Biochemist: The target is a bacterial DUF2384 domain-containing protein.

Target sequence: MSAAVQRTLADLRDKGRLHSEDIADILSVAPAMVARWMRGEVAPDLGTRTAIGQLHYIVERLAATRTPQEVASWLHDAHPDFKGSGAMDLIRRGRITDVLAAVERLSPERSA

Starting minibinder: SSSETVREIRAVIPLFRYLLRWFDEILAEDDGSTEGDKIEVLSFLPPLFLSLLREVEERRRRRQ

Predicted starting complex, target first:
Amino acid sequence: MSAAVQRTLADLRDKGRLHSEDIADILSVAPAMVARWMRGEVAPDLGTRTAIGQLHYIVERLAATRTPQEVASWLHDAHPDFKGSGAMDLIRRGRITDVLAAVERLSPERSA
Amino acid sequence: SSSETVREIRAVIPLFRYLLRWFDEILAEDDGSTEGDKIEVLSFLPPLFLSLLREVEERRRRRQ
């Protein structure tokens, strides 16, 4: 299995406080399977790897200006922008574009 | 509104670029990767990108 997947899972844990149980819930897999991915014992399938990459992108964007605790809070806590849902709930339900739009709104303009 | 739609589109494009680079790393690091693995990725990501854009458009219509 590629080291890139293992590094990505470690980043989710370290930068977003997303442990095996959290990742498993979002991806609808057993927590033990996530732990096996983290140890390099088995590779996730293409669709699952894609979902991991999507989640990693979101965590990386948030972590640019946030501590791991703040990233975890942003992902878990209810937001008025999501009508009381949390970002993790939206991702689990396939609403990743709502979460992406919210993350993009947090970015300052690059050109002036 | 159209500003929300633009923001949603602006967010999808960088994600797609990110995923392309990330998969390139995976395939480069996997000594056992094959033409089949590369074809699978190239077949999967464009339809995914289009489905994300369709989701944006569907939400735009519902906001009408």
């Amino acid at each position: 299995m590629s080291a890139a997947v293992q590094r990505t899972l470690a980043d989710l844990r370290d930068k977003g406080r997303l442990h095996s149980e959290d990742i498993a819930d979002i991806l609808s897999v057993a927590p033990a399977m996530v732990a096996r991915w983290m140890r390099g014992e088995v590779a996730p399938d293409l669709g699952t790897r894609t979902a991991i990459g999507q989640l990693h992108y979101i965590v990386e964007r948030l972590a640019a200006t946030r501590t791991p605790q703040e990233v975890a809070s942003w992902l878990h806590d209810a937001h008025p922008d999501f009508k009381g849902s949390g970002a993790m709930d939206l991702i689990r339900r396939g609403r990743i574009t709502d979460v992406l739009a919210a993350v993009e709104r947090l970015s300052p303009e690059r050109s002036a | 509104s159209s500003s929300e739609t633009v923001r949603e589109i602006r967010a999808v494009i960088p994600l797609f670029r990110y995923l392309l680079r990330w998969f390139d790393e995976i395939l480069a690091e996997d000594d056992g990767s094959t033409e089949g693995d590369k074809i699978e990725v190239l077949s999967f990501l464009p339809p995914l990108f289009l489905s994300l854009l369709r989701e944006v458009e569907e939400r735009r219509r519902r906001r009408q």

All structures and binding outcomes here come from computation, not from measurement.

The first design makes the binder edit Leu15Ser. What happens?

Structural biologist: Leu15, in the first helix, rests against the target's Gln54, Tyr57 and Leu100. The edit is expected to reduce affinity sharply. No reliable binding arrangement emerges, probably because a small polar serine cannot fill that largely hydrophobic patch.

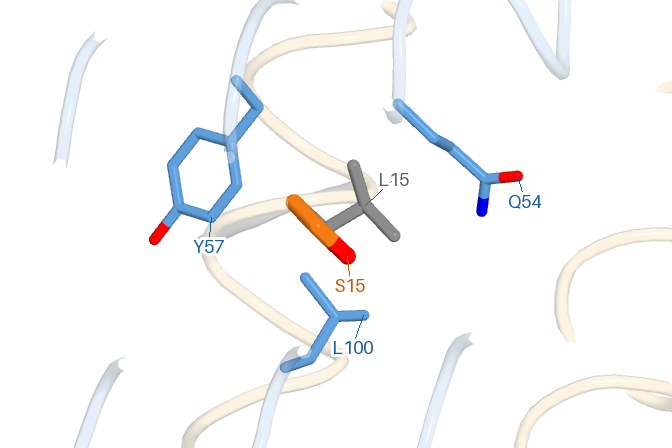
Leu15Ser beside the target's Gln54, Tyr57 and Leu100, with the old side chain gray, the new one orange and target residues blue. These views use one predicted model apiece and draw its polar contacts as dashes; a bond that most other predictions lack is treated as absent in the text.

Biochemist: What about Phe23His, further along that helix?

Structural biologist: Phe23 contacts the target's Leu46, Arg49 and Thr50. The predicted effect is positive, and this design becomes the incumbent. Histidine stays against Thr50 and hydrogen-bonds to it, while the binder's Leu19 reaches Thr50 and its Ile26 reaches Arg49. A polar ring plausibly suits the threonine hydroxyl better.

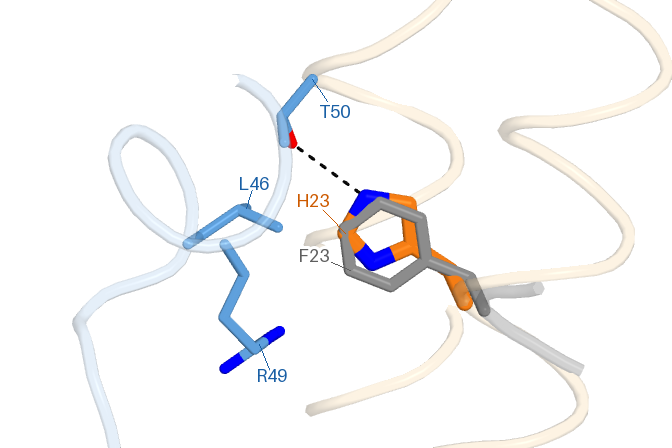
Phe23His with the target's Leu46, Arg49 and Thr50.

Biochemist: And Trp22Phe, next door?

Structural biologist: Trp22 touches the target's Ala4, Val5, Thr8 and Gly53 and hydrogen-bonds to the backbone of Arg49. The calculation favors the edit, so it joins His23 in the incumbent. Phenylalanine keeps Thr8 and Gly53 but loses the hydrogen bond. Lost contacts hardly explain a gain, though the smaller ring may fit more comfortably.

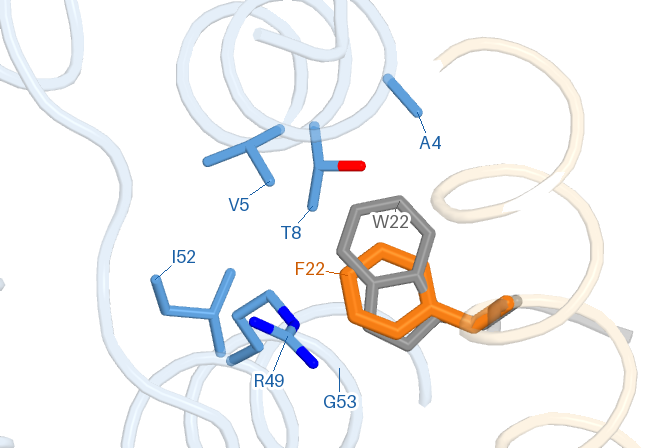
Trp22Phe among the target's Ala4, Val5, Thr8, Arg49, Ile52 and Gly53.

Biochemist: What does reversing a charge with Glu4Arg do?

Structural biologist: In the incumbent, Glu4 has no lasting contact with the target. Predicted affinity is essentially unchanged, and the edit is dropped. Arginine finds no partner either, which may be why. The binder's Glu25 loses the target's Ala4 and Arg7 at no apparent cost.

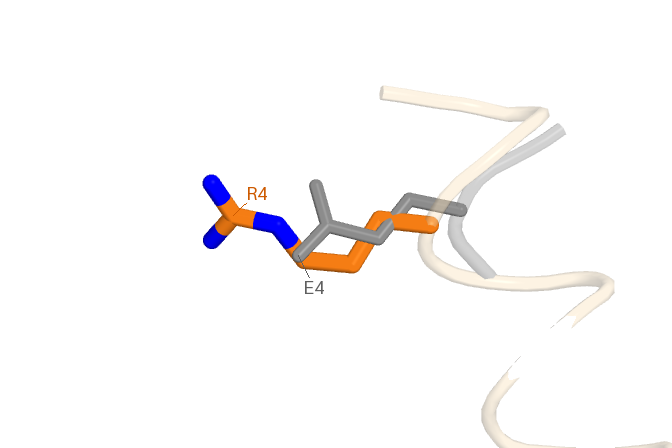
Glu4Arg, with no target residue near enough to draw.

Biochemist: And another reversal, Glu8Lys?

Structural biologist: Glu8 lies against the target's Ala101. This edit is predicted to destabilize the complex substantially. Lysine meets the target's Thr97 and forms a salt bridge with Asp98, but the binder's His23, Glu25 and Ile26 each give up a contact. Perhaps the helix shifts, although the contacts don't account for so large a penalty.

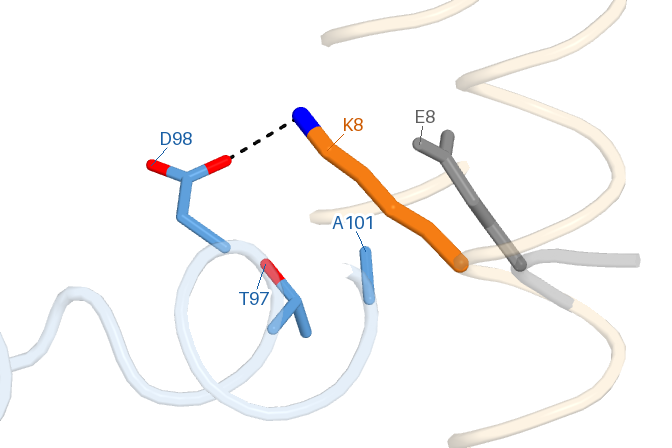
Glu8Lys near the target's Thr97, Asp98 and Ala101.

Biochemist: How does Leu45Asn fare, in the second helix?

Structural biologist: Leu45 only grazes the target's Thr50. The predicted effect is neutral, so the incumbent stays. Asparagine makes no persistent contact, and other contacts are both gained and lost. The position seems peripheral to the interface.

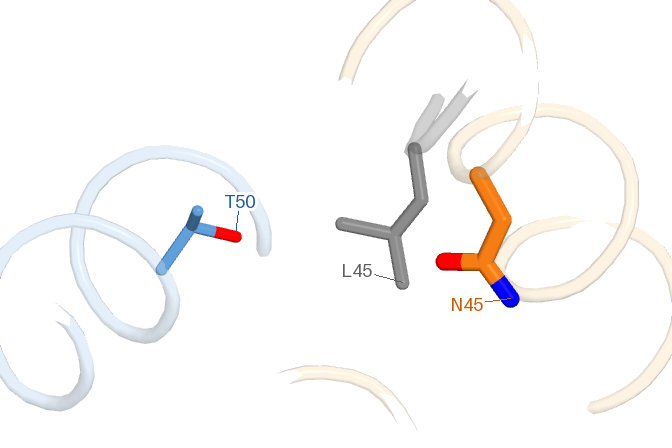
Leu45Asn beside the target's Thr50.

Biochemist: What about Phe22Ile/Phe44Tyr together?

Structural biologist: Phe22 sits against the target's Thr8 and Gly53, and Phe44 against Leu46, Gly47 and Thr50. The pair is strongly disfavored by the calculation. Tyrosine keeps the same partners, whereas isoleucine loses steady contact, and the binder's Tyr18 slips off Gly53. I suspect the missing flat ring at 22, but neither edit appears alone.

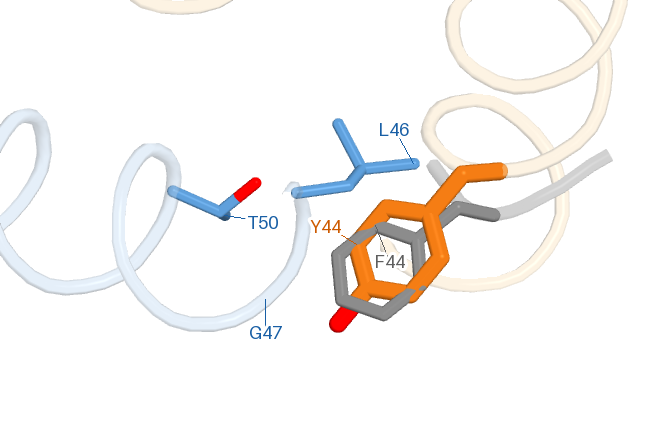
Phe44Tyr with the target's Leu46, Gly47 and Thr50.

Biochemist: And Phe22Gln/Arg59Thr?

Structural biologist: This replaces the same ring over Thr8 and Gly53, along with a second-helix arginine that forms a salt bridge with the target's Asp98. A large reduction in affinity is expected. The binder cannot be placed with confidence. Losing either the aromatic packing or the charge pair could be responsible.

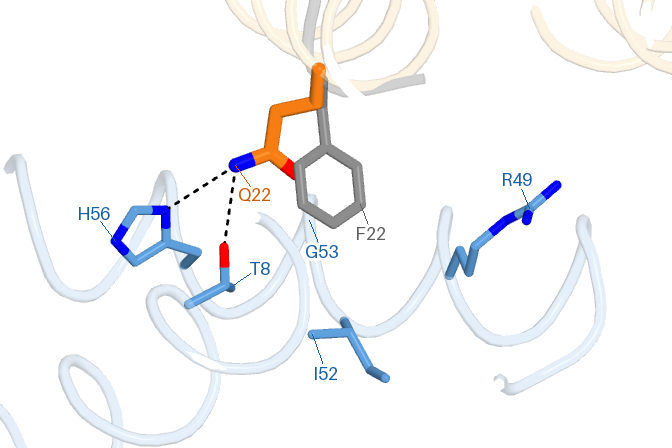
Phe22Gln among the target's Thr8, Arg49, Ile52, Gly53 and His56.

Biochemist: What comes of Glu25Thr/Leu52Asn?

Structural biologist: Glu25 touches the target's Ala4 and forms a salt bridge with its Arg7, while Leu52 meets Thr97. The pair is predicted to stabilize the complex, and both edits enter the incumbent. Threonine just brushes the target's Ser2, Ala4 and Arg7, asparagine keeps Thr97, and the binder's Ile26 loses a backbone hydrogen bond to Ser2. Those contacts don't explain the gain, and neither edit can claim it alone.

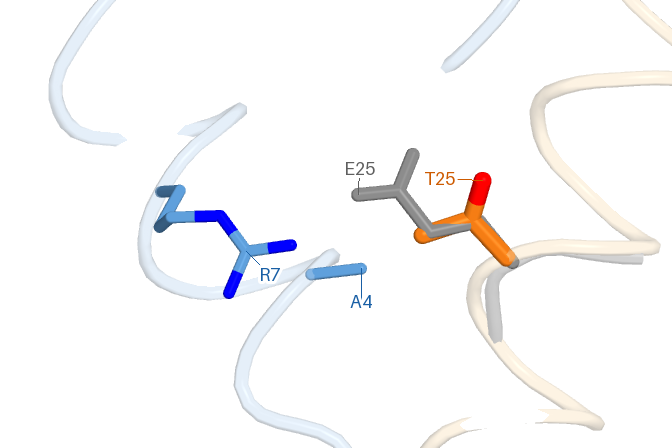
Glu25Thr near the target's Ala4 and Arg7.

Biochemist: What happens with Leu19Pro?

Structural biologist: Leu19 lies across the target's Thr50, Gly53 and Gln54. The predicted effect is strongly negative. No dependable complex appears. Proline lacks the backbone hydrogen a helix needs, so it probably distorts the first helix as well as removing leucine's packing.

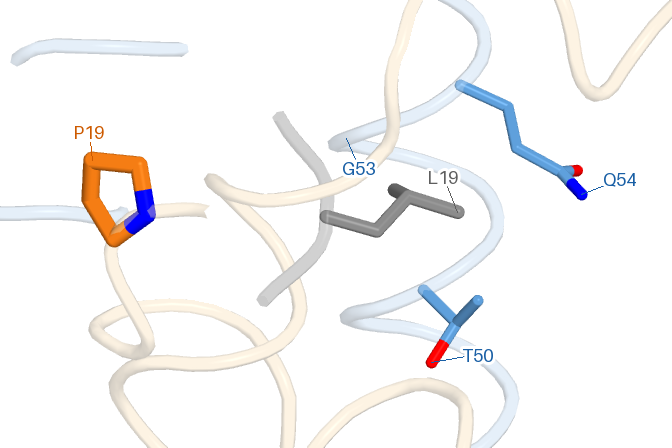
Leu19Pro, overlaid on the earlier pose, with the target's Thr50, Gly53 and Gln54.

Biochemist: And Ser51Lys, in the second helix?

Structural biologist: Ser51 has no regular partner on the target. The calculation shows no clear preference, and the incumbent is retained. Lysine just reaches the target's Gly94, while the binder's Arg7 comes near the similarly charged Arg105. Such glancing contact probably adds little.

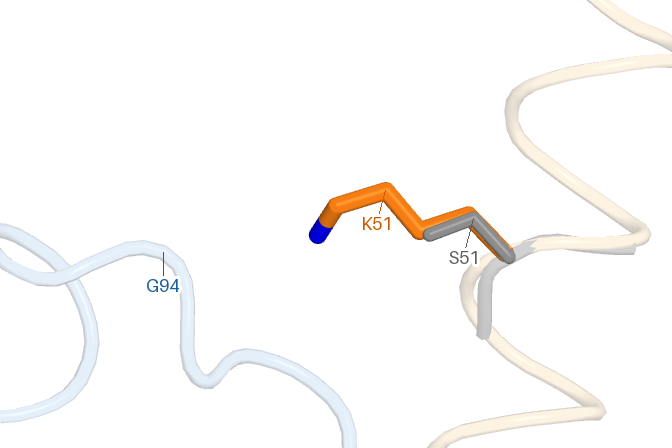
Ser51Lys near the target's Gly94.

Biochemist: What about Leu48Asp, a turn earlier?

Structural biologist: Leu48 makes only light contact with the target's Thr50 and Gln54. The edit is expected to reduce affinity greatly. The prediction yields no trustworthy pose. Losing such light contacts seems insufficient, so aspartate may bring a charge into a sheltered spot or upset packing between the binder's helices.

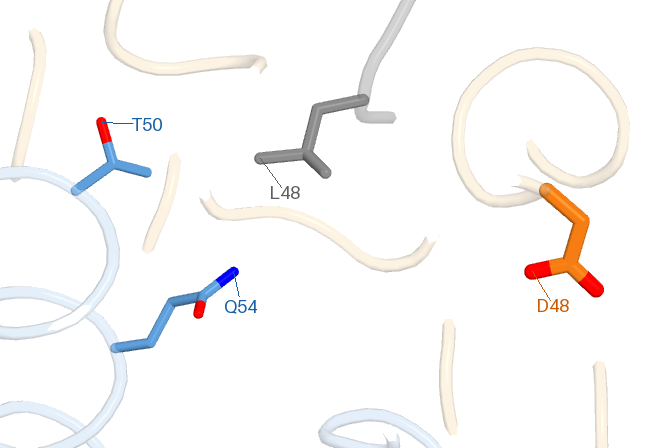
Leu48Asp, overlaid on the earlier pose, beside the target's Thr50 and Gln54.

Biochemist: How does Arg59Trp do?

Structural biologist: Arg59 forms a salt bridge with the target's Asp98 and hydrogen-bonds to Thr97, though it also lies near the positive Arg95. The calculation heavily disfavors the edit. Tryptophan holds no steady contact, and the binder's Asn52, Glu55 and Val56 all lose their contacts with Thr97. Arginine appears to tether this end of the helix.

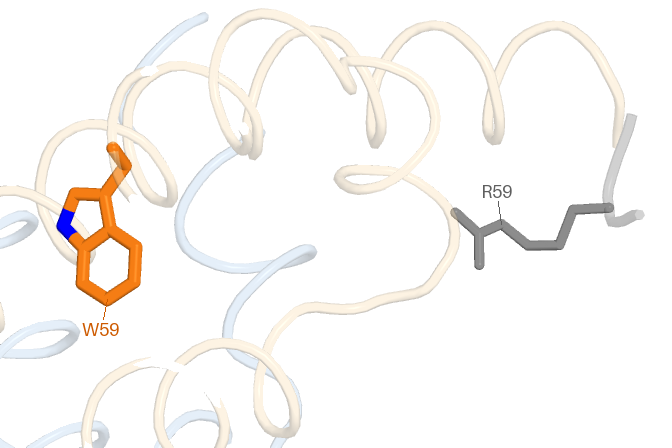
Arg59Trp, with the old binder overlaid on the new pose and no target residue near enough to draw.

Biochemist: What about Arg7Asp/Leu19Gln/His23Val/Ile26Gln, all in the first helix?

Structural biologist: The binder's Arg7 has no stable contact. Leu19 covers the target's Thr50, Gly53 and Gln54, His23 touches Arg49 and hydrogen-bonds to Thr50, and Ile26 meets Ser2, Val5 and Arg49. The set is predicted to destabilize the complex severely. No convincing pose remains. Making hydrophobic residues polar while removing histidine's hydrogen bond probably costs too much, but the blame can't be apportioned.

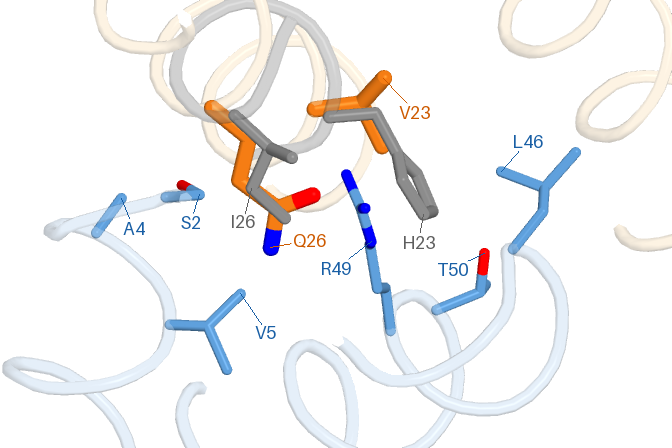
Ile26Gln and His23Val with the target's Ser2, Ala4, Val5, Leu46, Arg49 and Thr50.

Biochemist: And Arg7His/Ala11Ser/Tyr18Val/Val56Ala?

Structural biologist: Again the binder's Arg7 has no fixed partner. Ala11 touches the target's Leu100 and Glu104, and Val56 touches Thr97. Tyr18 lies against Gly53, His56 and Tyr57, hydrogen-bonding to His56. Expected affinity falls steeply. The binder's placement becomes uncertain. Removing tyrosine's ring and hydroxyl is a plausible cause, though the other edits may contribute.

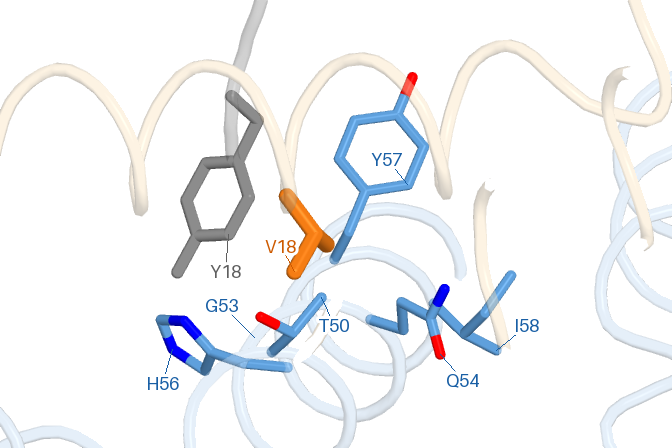
Tyr18Val, overlaid on the earlier pose, near the target's Gly53, Gln54, His56 and Tyr57.

Biochemist: What does Pro14Ala/Phe44His/Ser51Lys/Glu55Asp do?

Structural biologist: Pro14 skims the target's Tyr57, Phe44 contacts Leu46, Gly47 and Thr50, and Ser51 has no steady partner. Glu55 forms a salt bridge with the target's Arg95 and hydrogen-bonds to Thr97. The combination is expected to enhance affinity and becomes the incumbent.

His44 keeps Leu46 and adds a hydrogen bond to Thr50, and Lys51 hydrogen-bonds to the backbone of Gly94. Asp55 simply rests against Thr97, and Ala14 still skims Tyr57. The new hydrogen bonds may help, and alanine may steady the helix. Ser51Lys alone made no predicted difference, and the others aren't isolated.

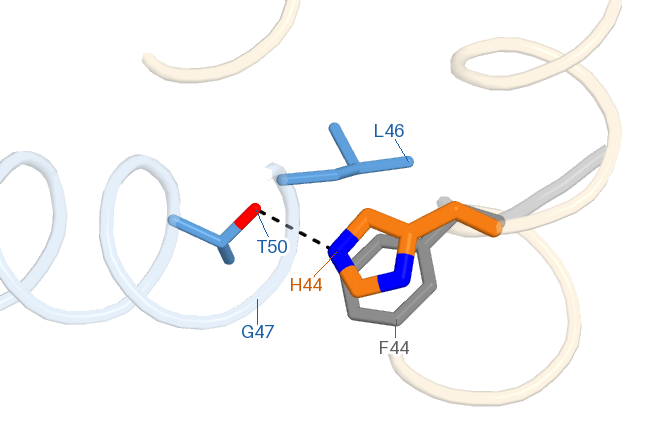
Phe44His with the target's Leu46, Gly47 and Thr50.

Biochemist: And Glu4Trp/Ala11Leu/Tyr18Phe/Leu45Phe?

Structural biologist: Glu4 lightly touches the target's Arg105, Ala11 meets Glu104, and Leu45 grazes Thr50. Tyr18 contacts Gly53, His56 and Tyr57, with its hydrogen bond to His56. The predicted effect is markedly negative, so the incumbent stands.

The binder adopts a different pose. Leu11 meets the target's Arg61 and Pro108, Phe45 meets Gln54 and Tyr57, and Trp4 has no steady partner. Phe18 keeps its neighbors but cannot make the hydrogen bond. Added bulk may displace the binder, or the lost hydroxyl may matter.

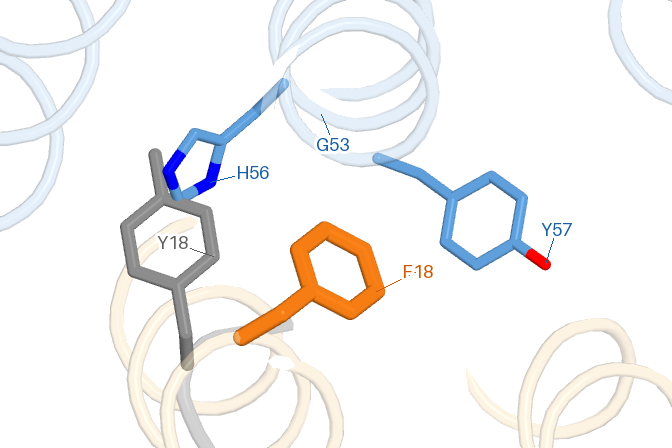
Tyr18Phe with the target's Gly53, His56 and Tyr57, the old binder overlaid on the new pose.

Biochemist: Which design is best overall?

Structural biologist: The one carrying Pro14Ala/Trp22Phe/Phe23His/Glu25Thr/Phe44His/Ser51Lys/Leu52Asn/Glu55Asp. Its predicted affinity is far above that of the starting design, and its interface is modelled with confidence.

Final sequence: SSSETVREIRAVIALFRYLLRFHDTILAEDDGSTEGDKIEVLSHLPPLFLKNLRDVEERRRRRQ

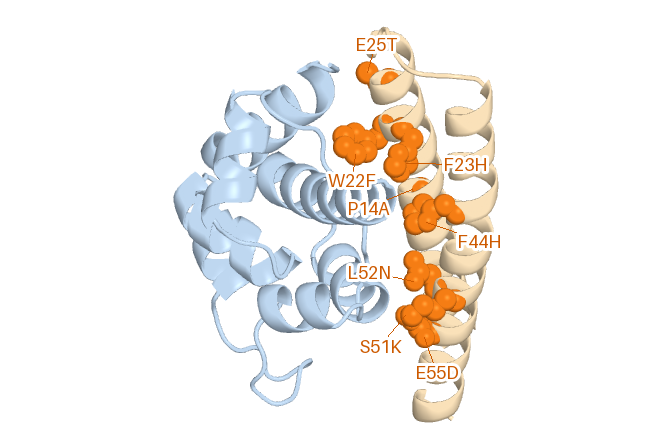
The whole final complex, with the target pale blue, the binder pale orange and side chains that differ from the start as orange spheres.

Biochemist: So what does this target want from a binder?

Structural biologist: The predictions favor a hydrophobic stripe along the binder's first helix. Leu15 covers the target's Gln54, Tyr57 and Leu100, Leu19 covers Thr50, Gly53 and Gln54, and Ile26 meets Ser2, Val5 and Arg49. At 22, phenylalanine is preferred to tryptophan over the target's Thr8 and Gly53.

Polar rings are favored alongside that stripe. The binder's His23 and His44 hydrogen-bond to the target's Thr50, and Tyr18 to His56, though only His23 has support from a single edit. On the second helix, Arg59 pairs with the target's Asp98 and seems to hold binder positions 52, 55 and 56 against Thr97. Positions 4, 45 and 51 tolerate some polar replacements.

The calculations argue against serine at 15, proline at 19, lysine at 8, aspartate at 48 and tryptophan at 59. Less certainly, since those edits come in groups, they discourage removing the rings at 18 and 22 or adding bulk at 11.